The target was a transcriptional regulator of the Spx/MgsR family.

Target sequence: MTKTQFSLYGISNCTSVKKARDWLAAHSIVYRFHDYRVDGLTADCLQDFIDTLGWESLLNTRSTTWRKLNEQERITVTNVTSAKALMLEQPSIIKRPLLKECSGKMLLGFDPMDYQQFFHKAL

Starting minibinder sequence: HHHNRKEVKAMLRRIIRIIRVIIEDLEKKAKAPGADLKEIQKEAEQGAIVVLIMLRRVLRKANQ

Modelled complex:
């Protein structure tokens, strides 16, 4: 059984996720794609993200989803418990893509230079 | 309304799962050495408020 070294999390029809997948394919990187809408999001998986990156960095406050929240909902997100609850309810507020190595190392968002540096060190 | 009812049930199931996560996380924090019970109480209160907001969204969907 082959353990996948890299996983990419996101929503498949998102432009930045498509760009990340194109970059990974072009560089012959073997990875597993996890679509939040198809595959779900477990509390344990999200906790790993939070422990590594922090809940504040994970929130996509520039997203249409975040901006459509009323002010009361946005004000409520003030700690890890409230942020985690909202992310489990609406994973689309999580910044995407999220690239994870099996070691636990993570990279949030897509930038070709960040990816090149990430894989240079990891490979 | 048939698709609406199915969606409302799915929303409720997700909310119930989230409540269980909140409770489990707070119980772990409360059992940990050096637990700050005042901070845990504040987290519980914020968790409850988020759940009430989620339930309000369910009610709005149910009334469509």
């Amino acid at each position: 059984m082959t353990k996948t070294q890299f996983s990419l999390y996101g929503i498949s029809n998102c432009t930045s996720v498509k760009k990340a997948r194109d970059w990974l394919a072009a560089h012959s990187i073997v990875y597993r794609f996890h679509d939040y809408r198809v595959d779900g999001l477990t509390a344990d998986c999200l906790q790993d993200f939070i422990d590594t990156l922090g809940w504040e960095s994970l929130l996509n406050t520039r997203s249409t989803t975040w901006r459509k929240l009323n002010e009361q909902e946005r004000i409520t997100v003030t700690n890890v418990t409230s942020a985690k609850a909202l992310m489990l309810e609406q994973p689309s507020i999580i910044k995407r893509p999220l690239l994870k190595e099996c070691s636990g190392k993570m990279l949030l968002g897509f930038d070709p230079m960040d990816y090149q540096q990430f894989f240079h060190k990891a490979l | 309304h048939h698709h609406n009812r199915k969606e409302v049930k799915a929303m409720l199931r997700r909310i119930i799962r989230i409540i269980r996560v909140i409770i489990e996380d707070l119980e772990k924090k409360a059992k940990a050495p050096g637990a700050d019970l005042k901070e845990i109480q504040k987290e519980a209160e914020q968790g409850a408020i988020v759940v009430l907001i989620m339930l309000r969204r369910v009610l709005r969907k149910a009334n469509q």

All structures and binding outcomes here were predicted by computation, and none was measured.

## Mutant 1: position 21

We begin with V to D at position 21 of the binder, which ranked far worse than our baseline, the starting design. V21, in the first helix, had rested against the target's A43, K84 and L88. With aspartate there, the binder could not be placed reliably on the target. A likely reason is the cost of putting a charge against a largely nonpolar patch.

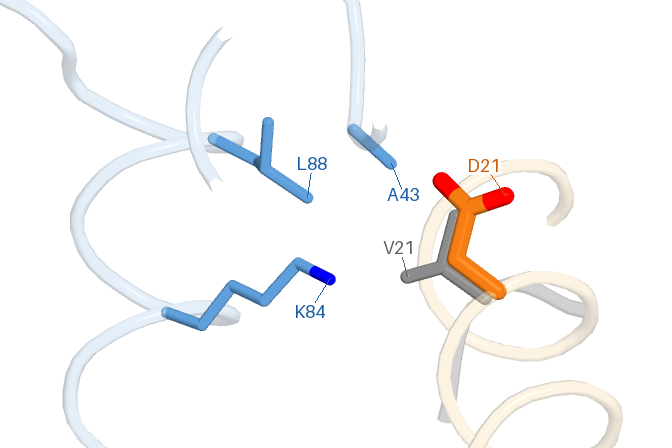
V to D at position 21, with the old side chain in gray, the new one in orange, and target residues A43, K84 and L88 in blue. These views use one predicted model apiece and draw its polar contacts as dashes; the text follows the consensus of the predictions, so the two can differ.

## Mutant 2: position 46

In the second helix, Q to S at position 46 was predicted to improve binding, and this mutant became the baseline. Glutamine had only grazed the target's T76, T78, N79 and S82. Serine formed hydrogen bonds with N79, S82 and the backbone of T76. Its hydroxyl sits close to the main chain, which probably suited the short distance to this target loop and its flanking residues.

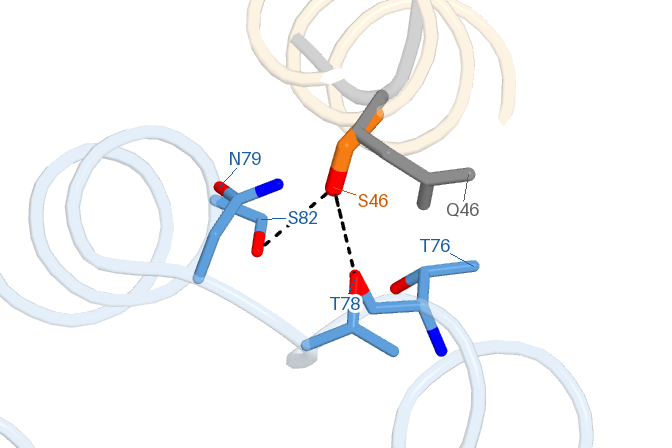
Q to S at position 46, beside target residues T76, T78, N79 and S82.

## Mutant 3: position 26

Next came L to P at position 26, predicted to be strongly deleterious. The leucine had scarcely reached the target's T81, yet the mutant gave no dependable model of the complex. Proline lacks the backbone NH that a helix uses for hydrogen bonding, so the damage may have been to the binder's first helix itself. L26 stayed.

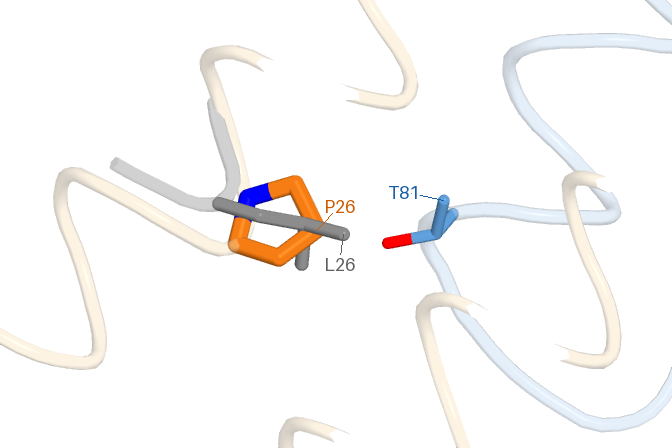
L to P at position 26, near target residue T81.

## Mutant 4: position 21

V to D at position 21 came up again, now with S46 in the binder, and ranked worse than the baseline. This time the contacts could be seen: aspartate still met the target's A43, but lost valine's packing against K84 and L88. That fits a preference for a nonpolar side chain. Despite a new salt bridge from binder R56 to target E73, the edit was dropped.

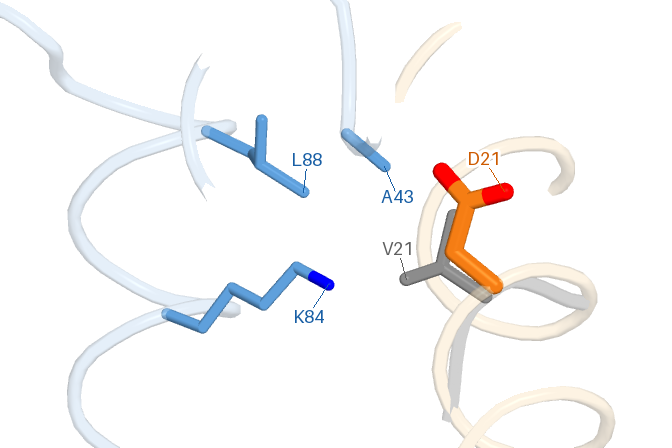
V to D at position 21, with target residues A43, K84 and L88.

## Mutant 5: position 21

What about V to Y at position 21? It was predicted to impair binding severely, and valine remained. No trustworthy bound arrangement emerged, so we can only infer the cause. The aromatic ring was probably too bulky for the space that valine filled among the target's A43, K84 and L88.

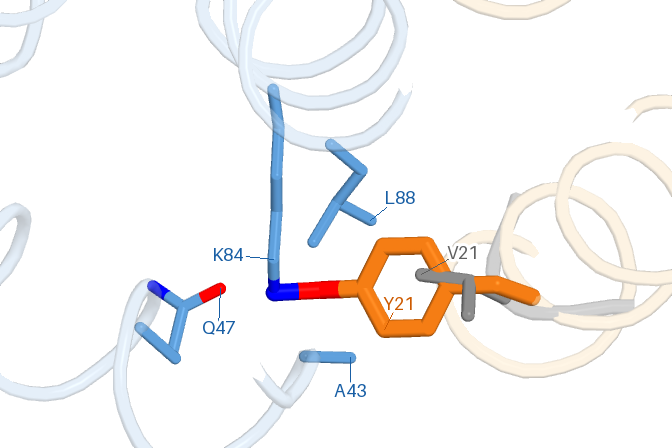
V to Y at position 21, among target residues A43, Q47, K84 and L88.

## Mutant 6: position 46

The edit S to L at position 46 ranked worse and was discarded. Leucine leaned on the target's N79, but its hydrocarbon side chain could not replace serine's hydrogen bonds to N79, S82 and the T76 backbone. The binder's E43 also lost its packing against N79. Nonpolar bulk seemed a poor trade on this polar stretch of the target.

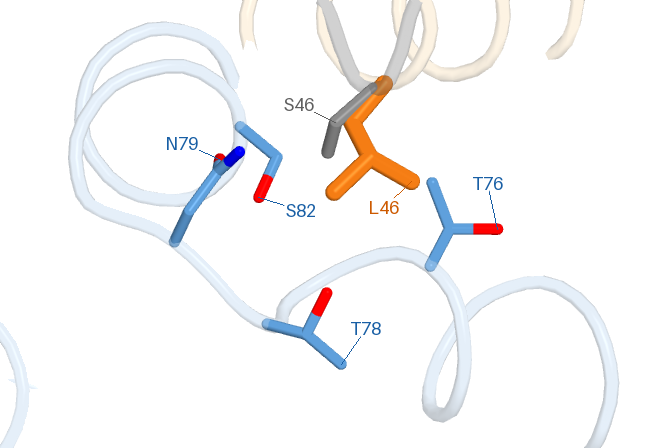
S to L at position 46, facing target residues T76, T78, N79 and S82.

## Mutant 7: position 43

A turn earlier in the second helix, E to H at position 43 was predicted to be beneficial and joined S46 in the baseline. Like glutamate, histidine lay against the target's N79 and T81 and hydrogen-bonded to T81. Meanwhile, binder S46 lost its bond to the backbone of target T76. These contacts do not explain the gain, although a flat, mostly uncharged ring may be easier to bury than a carboxylate.

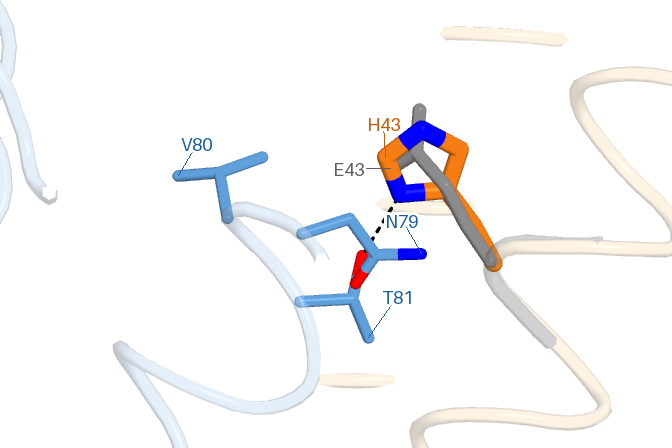
E to H at position 43, with target residues N79, V80 and T81.

## Mutant 8: position 46

With S to N at position 46, the design ranked worse, so serine stayed. In the baseline, serine hydrogen-bonded to the target's N79 and S82. Asparagine bonded instead to T78 and the T76 backbone, and simply rested against N79. Polarity alone was apparently not enough. Taken with glutamine and leucine, this suggested that small size mattered here.

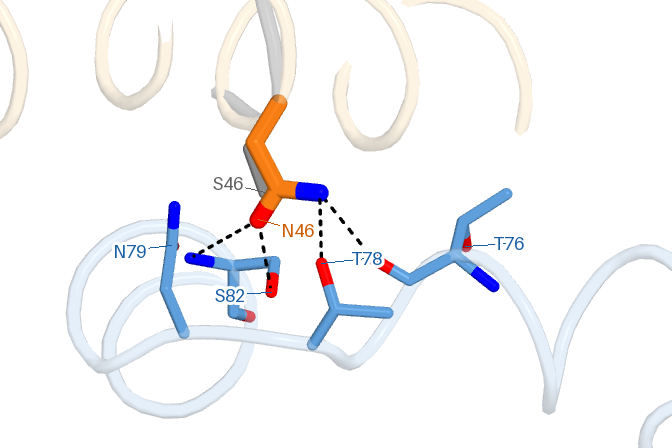
S to N at position 46, alongside target residues T76, T78, N79 and S82.

## Mutant 9: position 22

Back in the first helix, I to V at position 22 was predicted to be neutral and was not carried forward. Valine, a carbon smaller, only brushed the target's T81 and A85, where isoleucine had packed. Elsewhere, binder S46 gained hydrogen bonds to target T78 and the T76 backbone, and binder V50 reached target L86. Those gains may have offset the looser fit.

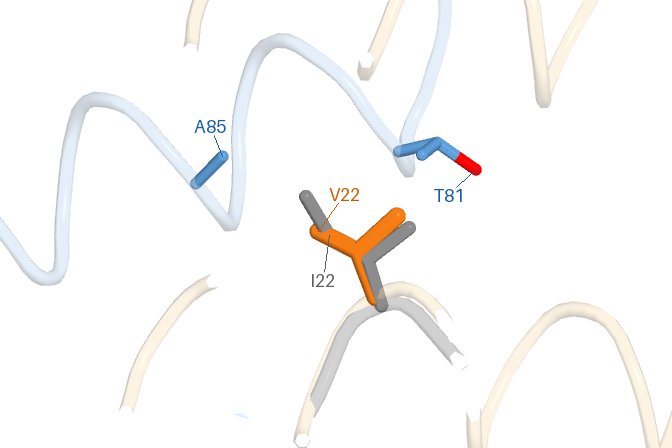
I to V at position 22, next to target residues T81 and A85.

## Mutant 10: position 49

The mutant carrying I to S at position 49 ranked about level with the baseline, which stayed unchanged. Shrinking this second-helix side chain removed most of its contact with the target's T76. However, the binder's neighboring V50 settled against target T76 and A85, and binder S46 gained a hydrogen bond to target T78. Nearby residues thus appeared able to compensate.

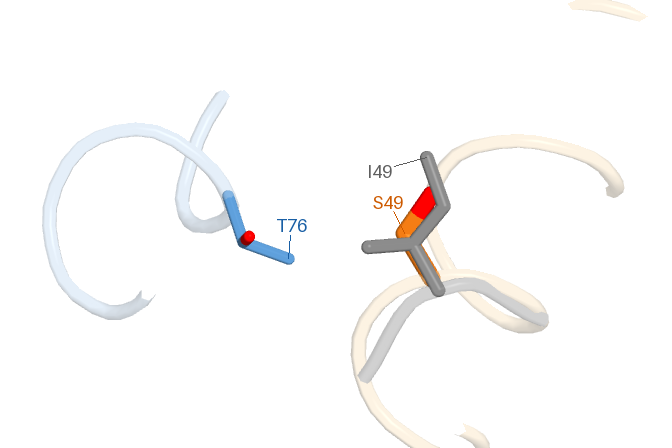
I to S at position 49, near target residue T76.

## Mutant 11: position 42

K to R at position 42 left the ranking essentially unchanged, and lysine was retained. From this spot in the second helix, either side chain made only glancing contact with the target's N79. Exchanging one long, positive residue for another at the rim presumably gave the target little to distinguish.

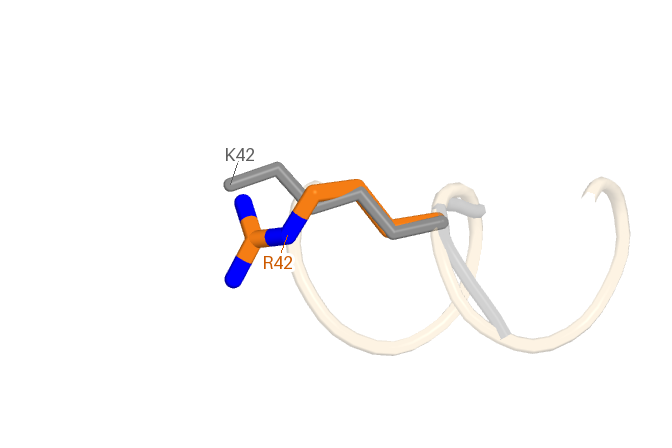
K to R at position 42, with no target residue near enough to be drawn.

## Mutant 12: position 17

For R to K at position 17, the prediction was neutral, and the baseline stood. This first-helix arginine had skimmed the target's L41, T42, A43 and L88, whereas lysine made no persistent contact. Those light touches probably contributed little.

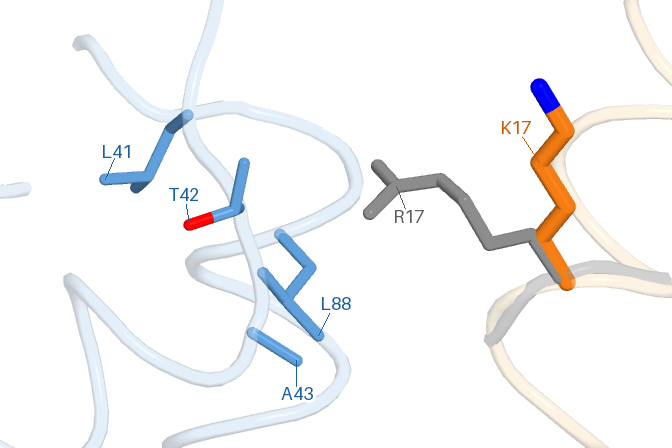
R to K at position 17, with target residues L41, T42, A43 and L88.

## Mutant 13: position 54

M to Q at position 54, in the second helix, was predicted to be deleterious and was set aside. Methionine had lain across the target's A85 and E89, while glutamine kept only E89. Binder I53 also lost its packing on target T76, and gains elsewhere, including a salt bridge from binder R14 to target E89, did not compensate. Though similar in length, the polar amide was probably a poorer partner for the methyl group of A85.

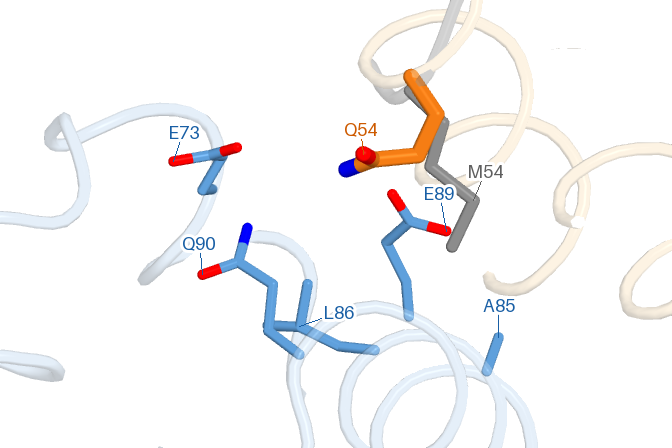
M to Q at position 54, among target residues E73, A85, L86, E89 and Q90.

## Mutant 14: position 43

Then came H to Y at position 43, which ranked worse and was not kept. Tyrosine preserved the packing against the target's N79 and T81, but lacked the hydrogen bond to T81 that histidine and glutamate had made. Its hydroxyl, at the far end of a larger ring, may have been out of position for that bond.

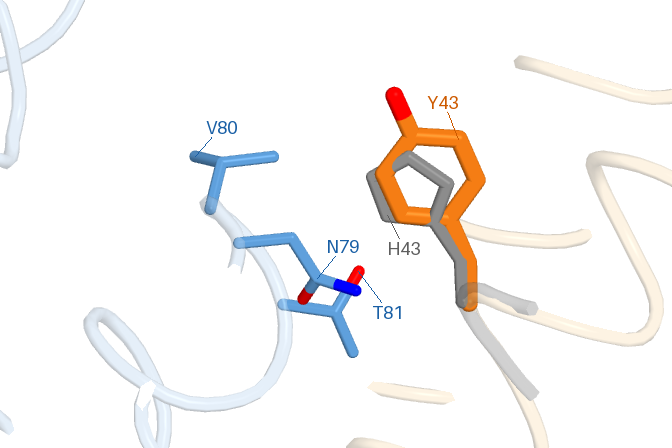
H to Y at position 43, beside target residues N79, V80 and T81.

## Mutant 15: position 54

Changing M to Y at position 54 was predicted to impair binding, so methionine remained. Tyrosine still touched the target's E89, added L86 and Q90, and hydrogen-bonded to Q90, but like glutamine it lost A85. The salt bridge to target E89 passed from binder R57 to binder R14, and binder I18 came away from target L88. Although binder V50 picked up A85, methionine's flexible, nonpolar chain seemed the better fit for this surface.

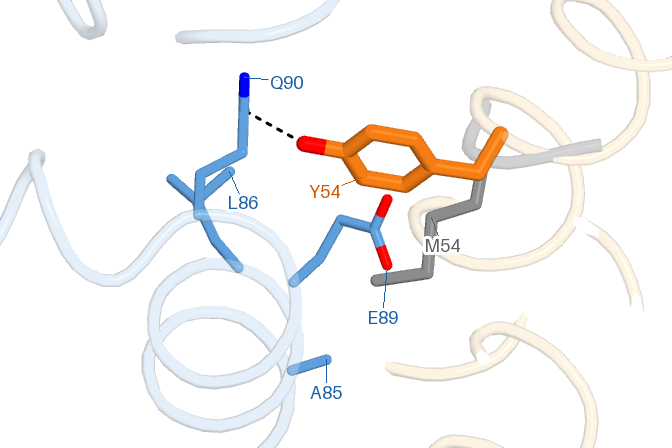
M to Y at position 54, with target residues A85, L86, E89 and Q90.

## Mutant 16: position 53

I to F at position 53 ranked better and entered the baseline alongside H43 and S46. From the second helix, isoleucine had contacted the target's E73 and T76, whereas phenylalanine spread over N70, Q72 and E73. Binder V50 gained packing against target T76 and L86, while binder S46 lost its hydrogen bond to target S82. The broad ring plausibly helped by covering the carbon portions of polar side chains that isoleucine had not reached.

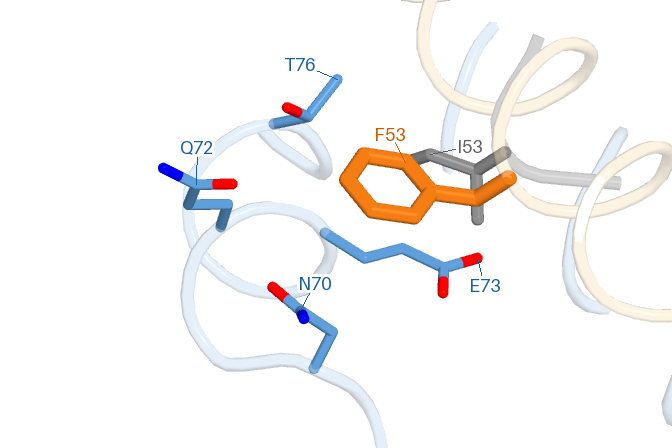
I to F at position 53, facing target residues N70, Q72, E73 and T76.

## Mutant 17: position 49

I to Q at position 49 was predicted to be deleterious, and isoleucine stayed. Glutamine still lay against the target's T76, but binder V50 lost target T76 and L86, and binder F53 lost target N70. Binder S46 gained hydrogen bonds to target T78, S82 and the T76 backbone, apparently too little in exchange. Since serine had been tolerated here on an earlier baseline, disturbed packing nearby is a likelier explanation than polarity alone.

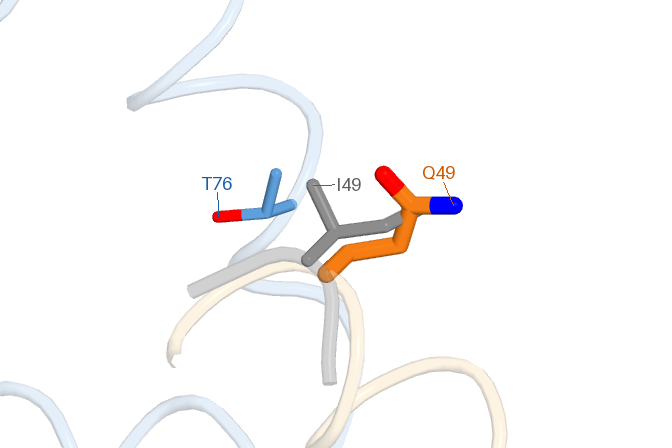
I to Q at position 49, next to target residue T76.

## The final design and the target's preferences

The best design overall was mutant 16, which ranked far better than the start. It carried E to H at position 43, Q to S at position 46 and I to F at position 53.

Final sequence: HHHNRKEVKAMLRRIIRIIRVIIEDLEKKAKAPGADLKEIQKHAESGAIVVLFMLRRVLRKANQ

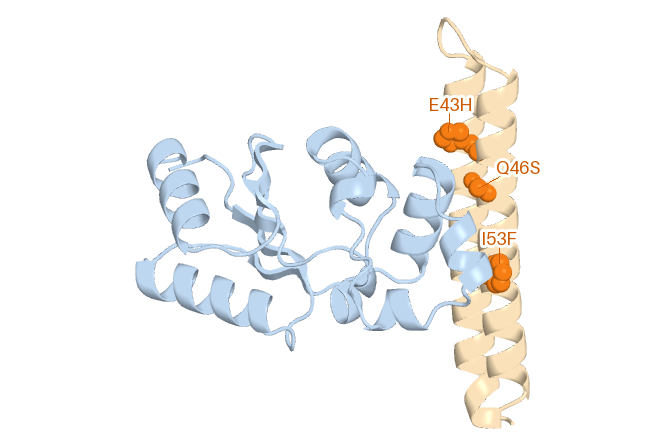
The whole final complex, with the target in pale blue, the binder in pale orange, and side chains that differ from the start as orange spheres.

So what did this target want? On the binder's first helix, the predictions favored a nonpolar face of I18, V21 and I22, covering the target's A43 and its helix from T81 to E89. Position 21 called for a compact hydrophobic residue, while position 22 tolerated valine. On either side, binder D25 formed a salt bridge with target K84, and binder R14 hydrogen-bonded to the backbone of target E89, though positions 14, 18 and 25 were never edited.

On the second helix, the predictions favored histidine at 43, bonding to target T81, and a small polar serine at 46, bonding to target N79. Further along, they preferred an aromatic ring at 53, over target N70, Q72 and E73, and methionine at 54, over target A85 and E89. Binder I49 and V50 covered target T76, and binder R57 paired with target E73 and E89, although V50 and R57 were never varied either.

Swapping positive residues at binder positions 17 and 42 made little predicted difference. The choices to avoid, by these predictions, were aspartate or a bulky ring at 21, proline at 26, tyrosine at 43, larger side chains at 46, glutamine at 49, and replacements at 54 that gave up contact with the target's A85.